# A nanobody against a helix and its flanking loops on a Fusarium protein

A phenylalanine on a short helix marks this binding site, with hydrophobic side chains on one side and a glycine-rich loop on the other. The target is a Fusarium protein annotated only as "Chromosome 2, complete genome", and the binder is a nanobody. All structures and binding effects here are computed, and none has been tested experimentally.

Target: MAPSLDHVFTMRMYTSPAKAVVIPEAKGKNHRIIAFLTHGNIKGSGFEAELQPGGADWILRDPETNTGHLDVRVQFRNSEGHSFYIYFQGVLQIDDKWMEVFTGGPKARTLEFGENYWLSAPVLETSHPDFKWVERSEFVGELRWFIDEDGSVAVENAIYKVLPSSG

Starting nanobody: QVQLQESGGGLVQAGGSLRLSCAASGSVSRIKSMDWDRQAPGKQRELVATINVFGDTKYADSVKGRFTISRDNAKNTVYLQMNSLKPEDTAVYYCNARSWDDDDKRVQYWGQGTQVTVSS

Co-folded model of the target and the binder:
Amino acid sequence: MAPSLDHVFTMRMYTSPAKAVVIPEAKGKNHRIIAFLTHGNIKGSGFEAELQPGGADWILRDPETNTGHLDVRVQFRNSEGHSFYIYFQGVLQIDDKWMEVFTGGPKARTLEFGENYWLSAPVLETSHPDFKWVERSEFVGELRWFIDEDGSVAVENAIYKVLPSSG
Amino acid sequence: QVQLQESGGGLVQAGGSLRLSCAASGSVSRIKSMDWDRQAPGKQRELVATINVFGDTKYADSVKGRFTISRDNAKNTVYLQMNSLKPEDTAVYYCNARSWDDDDKRVQYWGQGTQVTVSS
């Protein structure tokens, strides 16, 4: 019997592809992409908070395999003063659908979760006494591009708590 | 705003070569991809070549192996080297840029086009 997954939070983190920093051939043949995550929210399990400034994804792209290696640190706070700190590494298949969104092409659209390989291993910390269980849990995340009705671009991360097999 | 200015078109004999240039000015730091399209009389505009901010390139099958797209980031200029030209390559060639405006909305900018005529 395998471990199971329980959805607990979804983050929506807006980014401006126009302002992304790109460093081609950073220390070799890989490319650095720095995507700033400027505003948004986290919601789930009865918790809600707003994304705070200073977060980004420091993606390293391997152009031979079109694999992106994620490196994200983000922080959320709500009006009651409760905070989440979330960081993750992950793996992204940079396919044509992903690139179309990043480059602002005419076929850019919201992707559904699972349309490409885009997964994360989030680690969570919180000041909220009722959510300290996140610090004693393992998680996986599934990500997608989200484009809202006004054309703004976000990355969504659906975060799942990993539950041990109980077999 | 981004302004694109094409140059390098003209009349050339079949088998000859031309190099087109597209100089970008204005808010160029937001450009993530540059394309060359062409439109022959009575035909639909077609993508010829594209280069993105990473240097990845793609080509239409009809020009692969004969045309090369390249970019000089210091000059904000994209080039299309066209070798082994055929009469079928006769068209107006347009440079365009895929970018994001000040409100983070997708936007595409077009040059005015440059004529390429390939004679038999």
């Amino acid at each position: 019997m395998a471990p199971s997954l329980d959805h607990v939070f979804t983050m929506r983190m807006y980014t401006s592809p126009a302002k992304a920093v790109v460093i081609p051939e950073a220390k070799g043949k890989n490319h650095r992409i720095i995507a700033f995550l400027t505003h948004g929210n986290i919601k789930g399990s009865g918790f809600e908070a707003e994304l705070q400034p200073g977060g980004a994804d420091w993606i390293l792209r391997d152009p031979e395999t079109n694999t992106g290696h994620l490196d994200v640190r983000v922080q959320f706070r709500n009006s009651e003063g409760h905070s989440f700190y979330i960081y993750f590494q992950g793996v992204l298949q940079i396919d044509d659908k992903w690139m179309e969104v990043f480059t602002g092409g005419p076929k850019a659209r919201t992707l559904e979760f699972g349309e490409n390989y885009w997964l994360s291993a989030p680690v969570l910390e919180t000041s909220h006494p009722d959510f300290k269980w996140v610090e004693r849990s393992e998680f996986v995340g599934e990500l997608r591009w989200f484009i809202d009705e006004d054309g703004s671009v976000a990355v969504e991360n659906a975060i799942y708590k990993v539950l041990p097999s109980s077999g | 705003q981004v302004q694109l200015q094409e140059s390098g078109g003209g009349l050339v004999q079949a088998g000859g070569s031309l190099r087109l240039s597209c100089a970008a000015s204005g808010s160029v730091s937001r450009i993530k991809s540059m394309d060359w399209d062409r439109q022959a009389p009575g035909k639909q505009r077609e993508l010829v070549a594209t280069i993105n901010v990473f240097g990845d390139t793609k080509y239409a099958d009809s020009v692969k192996g004969r045309f090369t797209i390249s970019r000089d980031n210091a000059k904000n200029t994209v080039y299309l080297q066209m070798n082994s030209l055929k009469p079928e390559d006769t068209a107006v060639y347009y440079c365009n840029a895929r970018s994001w405006d000040d409100d983070d909305k997708r936007v595409q900018y077009w040059g005015q086009g440059t004529q390429v005529t390939v004679s038999s």

Numbering is sequential along each chain, without an antibody scheme. The landmark phenylalanine is target F102, which the nanobody approaches with F54 in CDR2 and W100 in CDR3. Every replacement is in the nanobody, and each design is compared with the reference, the best design so far.

## D56→L and R106→H

With D56→L and R106→H, predicted binding is much weaker. In the reference, D56 forms a salt bridge with target R61, while R106 in CDR3 lies against target G104 and A108 and hydrogen-bonds to the target G105 backbone. Leucine has no charge and histidine less reach, but the design gives no reliable pose, and neither can be blamed alone.

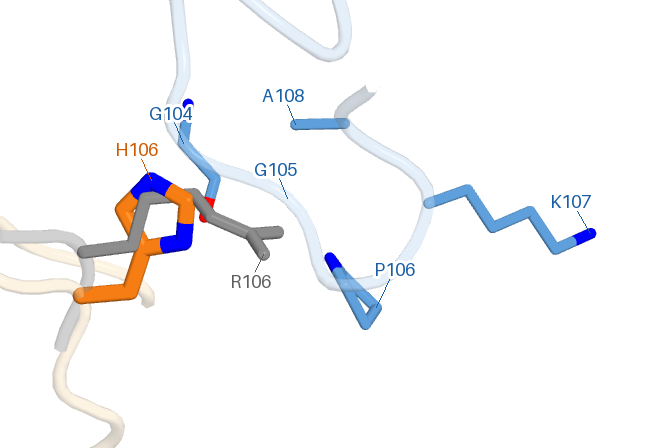
R106→H beside target G104, G105 and A108, with the old side chain gray, the new one orange and the target blue. In every panel, a dashed line is a polar contact in that particular model; the text follows the consensus of the predictions, so the two can differ.

## W100→E

W100→E is computed to be unfavorable. The tryptophan covers target P17, A18, G104 and V153 and hydrogen-bonds to the target F102 backbone. Glutamate yields no dependable pose, probably because a small charged group suits this largely nonpolar surface poorly.

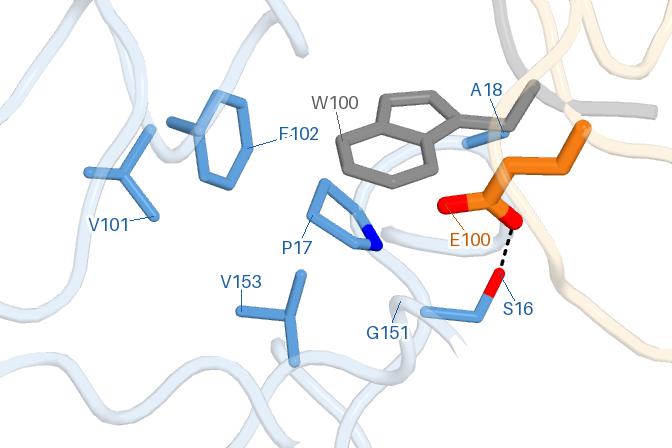
W100→E near target P17, A18, F102 and V153.

## F54→Q

The F54→Q design is predicted to bind much worse. F54 nestles among target V22, H31, I33, M99 and F102, a mostly hydrophobic pocket. With polar glutamine the nanobody cannot be placed confidently, suggesting that the ring is an anchor.

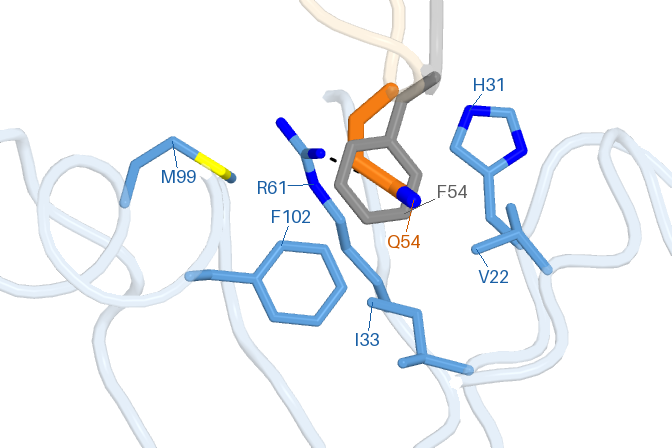
F54→Q among target V22, H31, I33, M99 and F102.

## D104→E

D104→E leaves predicted binding essentially unchanged. The longer CDR3 acid keeps the hydrogen bond to target S16 and adds a salt bridge with target K19. Water may compete away the benefit of that pair, and the reference keeps D104.

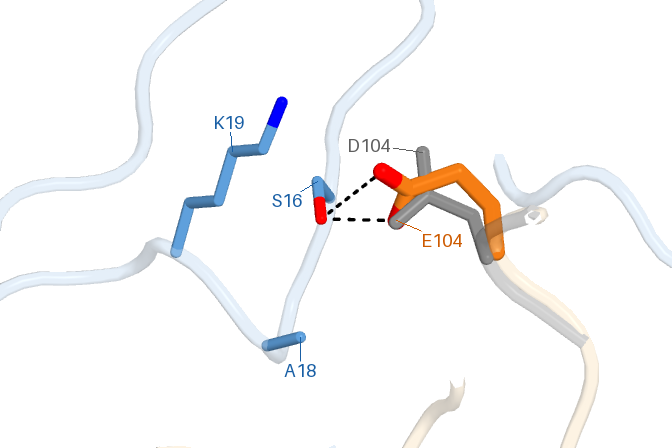
D104→E beside target S16 and K19.

## R98→N and D102→E

Together, R98→N and D102→E are computed to be favorable, and both enter the reference. CDR3 position 98 gives up a salt bridge with target E100 to rest against target G105, while position 102 makes no lasting contact either way. Nanobody W100 also gains a hydrogen bond to the target V101 backbone. The loop may sit better, though the credit cannot be divided.

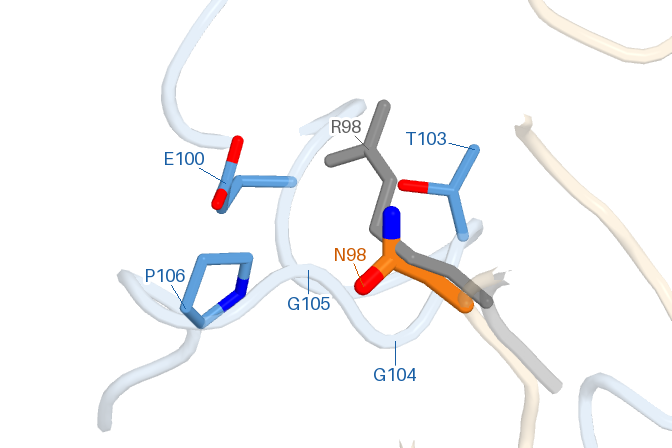
R98→N near target E100 and G105.

## D56→F and N98→R

Predicted binding is much weaker with D56→F and N98→R. The first removes the charge that pairs with target R61, and the second restores a long side chain where asparagine meets target G105. No credible pose emerges, and either could be responsible.

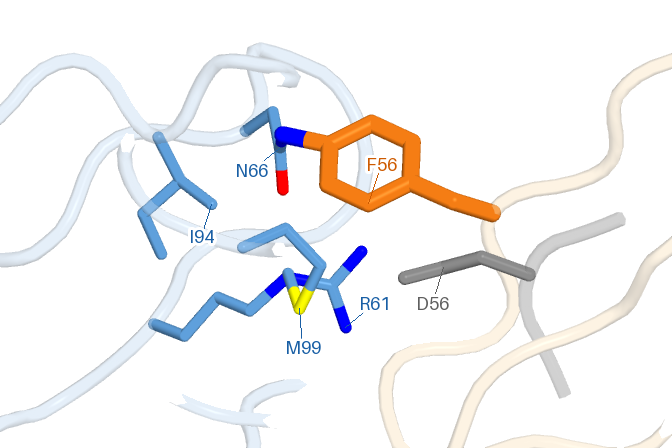
D56→F near target R61 and M99.

## N98→I

N98→I is predicted to bind worse. Isoleucine only grazes target T103 to P106, and nanobody W100 loses its bond to the target V101 backbone. A branched, nonpolar side chain seems to fit this loop less well than asparagine.

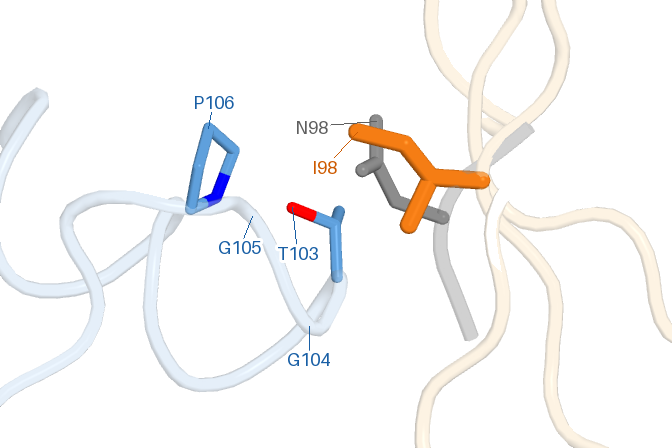
N98→I along target T103, G104, G105 and P106.

## F54→Q and R106→K

Combining F54→Q with R106→K is computed to be strongly unfavorable. The reference fills the hydrophobic pocket with F54 and lays R106 along target G104 to P106, whereas this design has no trustworthy pose. F54→Q was already very costly alone, so little can be learned about the lysine.

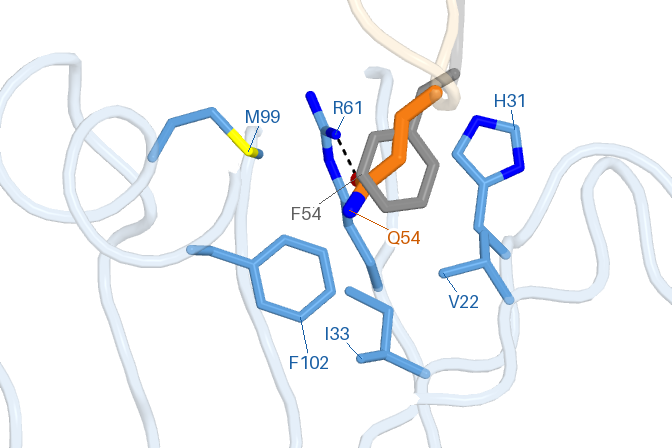
F54→Q near target V22, I33, M99 and F102.

## K32→R

K32→R, in CDR1, makes predicted binding stronger and is carried forward. The reference lysine rests on target A18 and T103. Arginine keeps both contacts, reaches target F102 and hydrogen-bonds to the backbone of target P17 and A20. Its guanidinium group offers several donors, which probably suits these neighboring carbonyls.

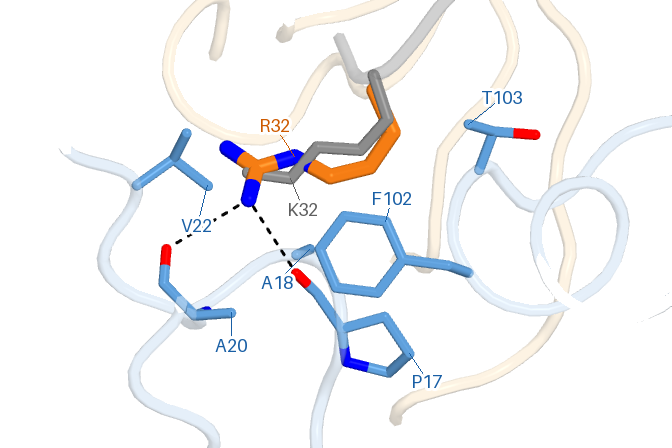
K32→R near target P17, A18, A20, F102 and T103.

## N52→S and D56→E

The design with N52→S and D56→E is predicted to bind much worse. CDR2 position 52 barely meets the target before or after, and E56 keeps the salt bridge to target R61 while adding a hydrogen bond to target N66. However, nanobody N98 and W100 lose their contacts with target G105 and V101, respectively, so the cost may lie in how CDR3 sits.

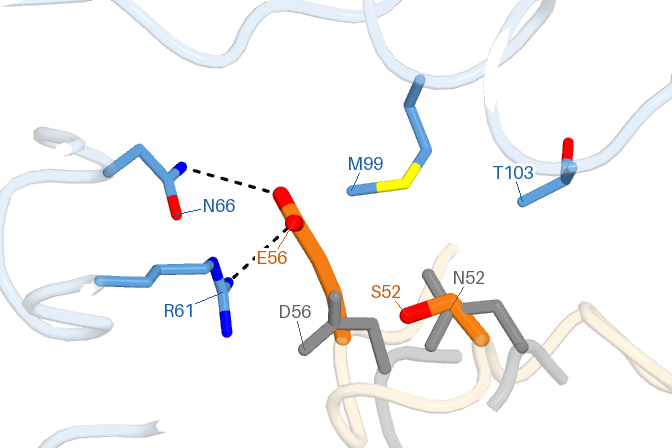
N52→S and D56→E near target R61, N66, M99 and T103.

## R30→I and T57→I

Predicted binding is stronger with R30→I and T57→I, making this the new reference. R30 in CDR1 touches target A18 but sits near the like charge of target K19. Neither isoleucine makes a steady contact, although nanobody V53 and K58 now pack against target V22 and D96. Relief of repulsion is plausible, but T57→I may contribute too.

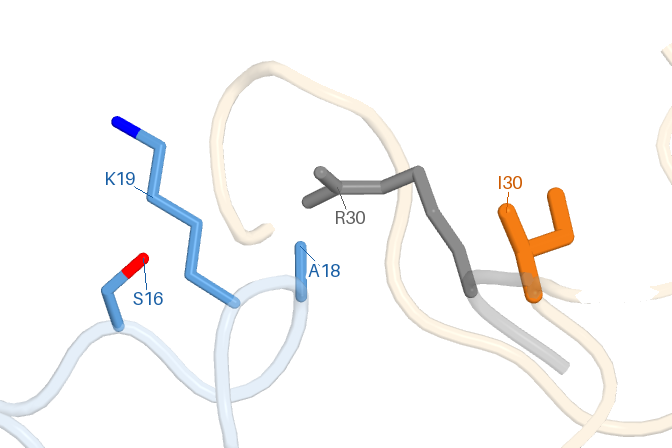
R30→I beside target A18 and K19.

## D103→N and K105→R

D103→N with K105→R is computed to be about neutral, so the reference stands. CDR3 position 103 has no consistent partner either way. R105 trades lysine's hydrogen bond to target S152 for a salt bridge and backbone hydrogen bond with target D150, apparently an even exchange.

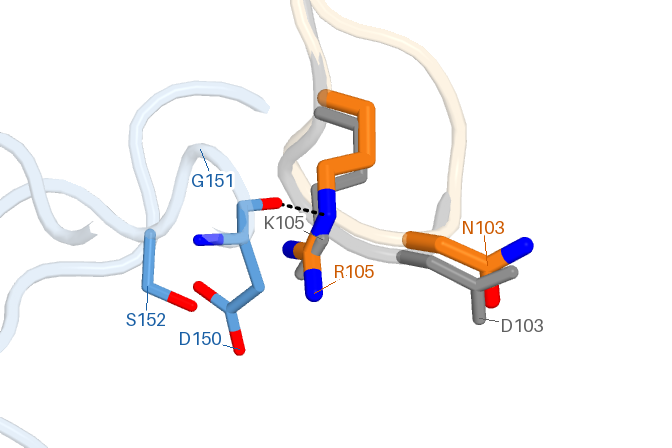
D103→N and K105→R near target D150, G151 and S152.

## S33→L

S33→L weakens predicted binding. The CDR1 serine fits against target T103, whereas leucine only brushes it, and nanobody V53 and K58 lose their packing. The bulkier side chain may push the surfaces out of register.

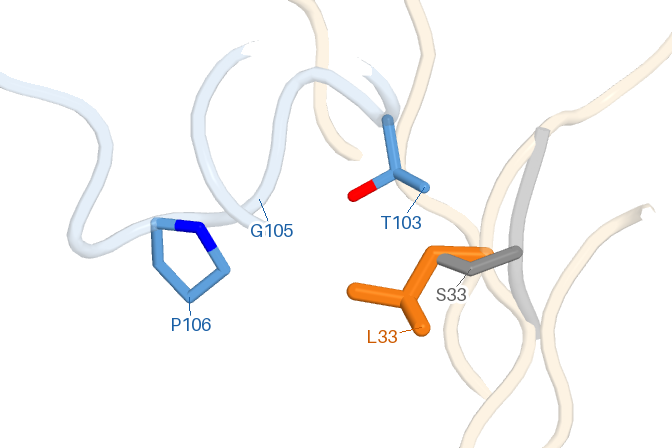
S33→L near target T103 and G105.

## N52→M and K105→D

N52→M with K105→D is computed to be very unfavorable. Methionine gains packing on target M99, but aspartate loses the bond to target S152 and brings a negative charge near target D150. Nanobody W100 also loses its bond to the target F102 backbone. Repulsion is a likely contributor, though neither replacement is isolated.

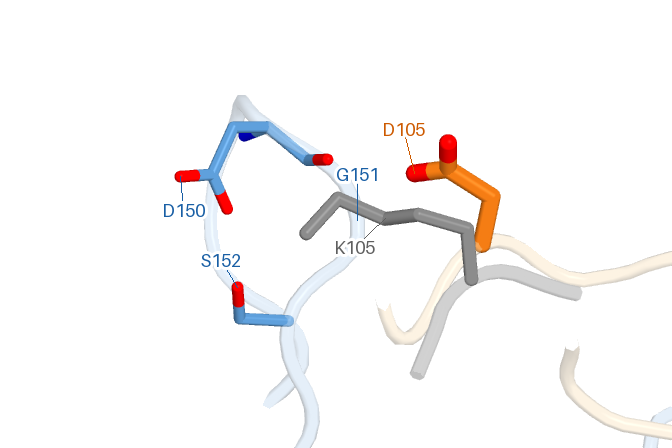
K105→D near target D150, G151 and S152.

## S33→E and K105→F

With S33→E and K105→F, the nanobody is predicted to bind worse. E33 still touches target T103, and F105 leans on target D150 but cannot hydrogen-bond to target S152. Nanobody W100 again loses its backbone partner, so either change might be unsettling CDR3.

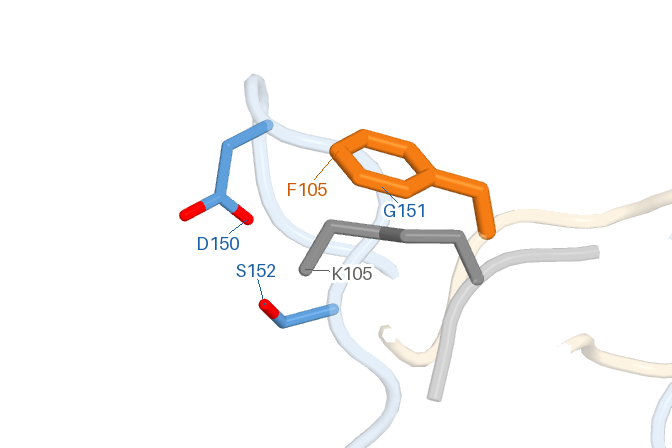
K105→F beside target D150 and S152.

## W100→Y

W100→Y is computed to be favorable and joins the reference. Tyrosine retains the packing on target P17, A18, G104 and V153, adds target T103, and hydrogen-bonds to the backbone of target V101 instead of F102. Nanobody R32, K105 and R106 each lose a hydrogen bond, so the gain may reflect a better fit for the smaller ring.

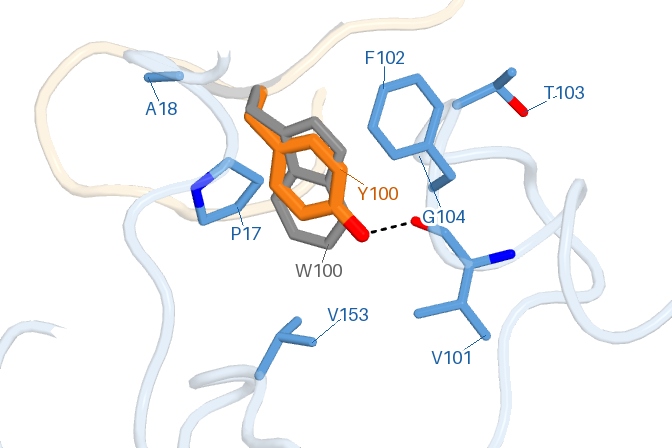
W100→Y among target P17, A18, V101, T103 and V153.

## D56→E

On its own, D56→E makes predicted binding weaker. Both acids form the salt bridge with target R61, so the contacts do not explain the difference. Glutamate's extra flexibility is one possible cost.

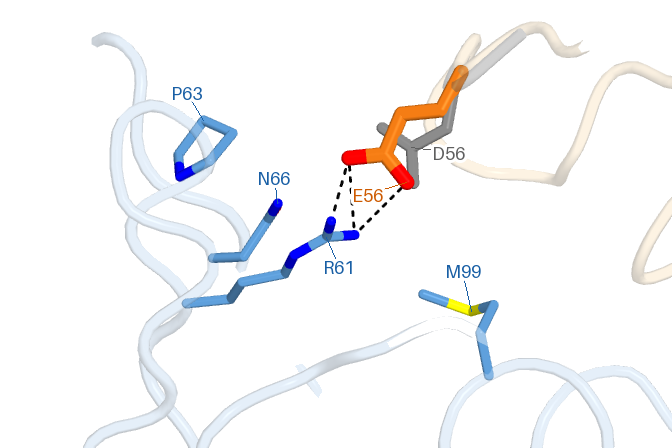
D56→E beside target R61.

## The final design and what the target wants

The best design carries R30→I, K32→R, T57→I, R98→N, W100→Y and D102→E. It is predicted to bind much better than the starting nanobody, with a confidently modeled interface.

Final nanobody: QVQLQESGGGLVQAGGSLRLSCAASGSVSIIRSMDWDRQAPGKQRELVATINVFGDIKYADSVKGRFTISRDNAKNTVYLQMNSLKPEDTAVYYCNANSYDEDDKRVQYWGQGTQVTVSS

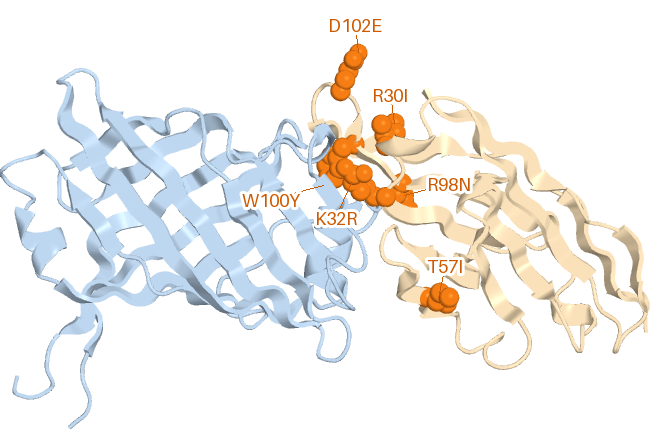
The final complex, with the target pale blue, the nanobody pale orange and side chains that differ from the start as orange spheres.

The predictions favor two aromatic anchors on the nanobody: F54 in the pocket beside target F102, and Y100 covering target P17, A18 and V153 while bonding to the helix backbone. Around them, they favor R32 for the target's backbone carbonyls, a small S33 against target T103, N98 against target G105, and D56 paired with target R61. Lysine or arginine appears suitable at nanobody position 105, and either acid at 104. R106 lines the target's glycine-rich loop, though it was never replaced alone.

The computed results argue against glutamine at nanobody position 54, glutamate at 56 or 100, leucine at 33 and isoleucine at 98. Less certainly, because the evidence comes from paired replacements, they discourage a positive charge near target K19 and a negative one near target D150. Here, fit at the anchors appears to matter more than additional salt bridges.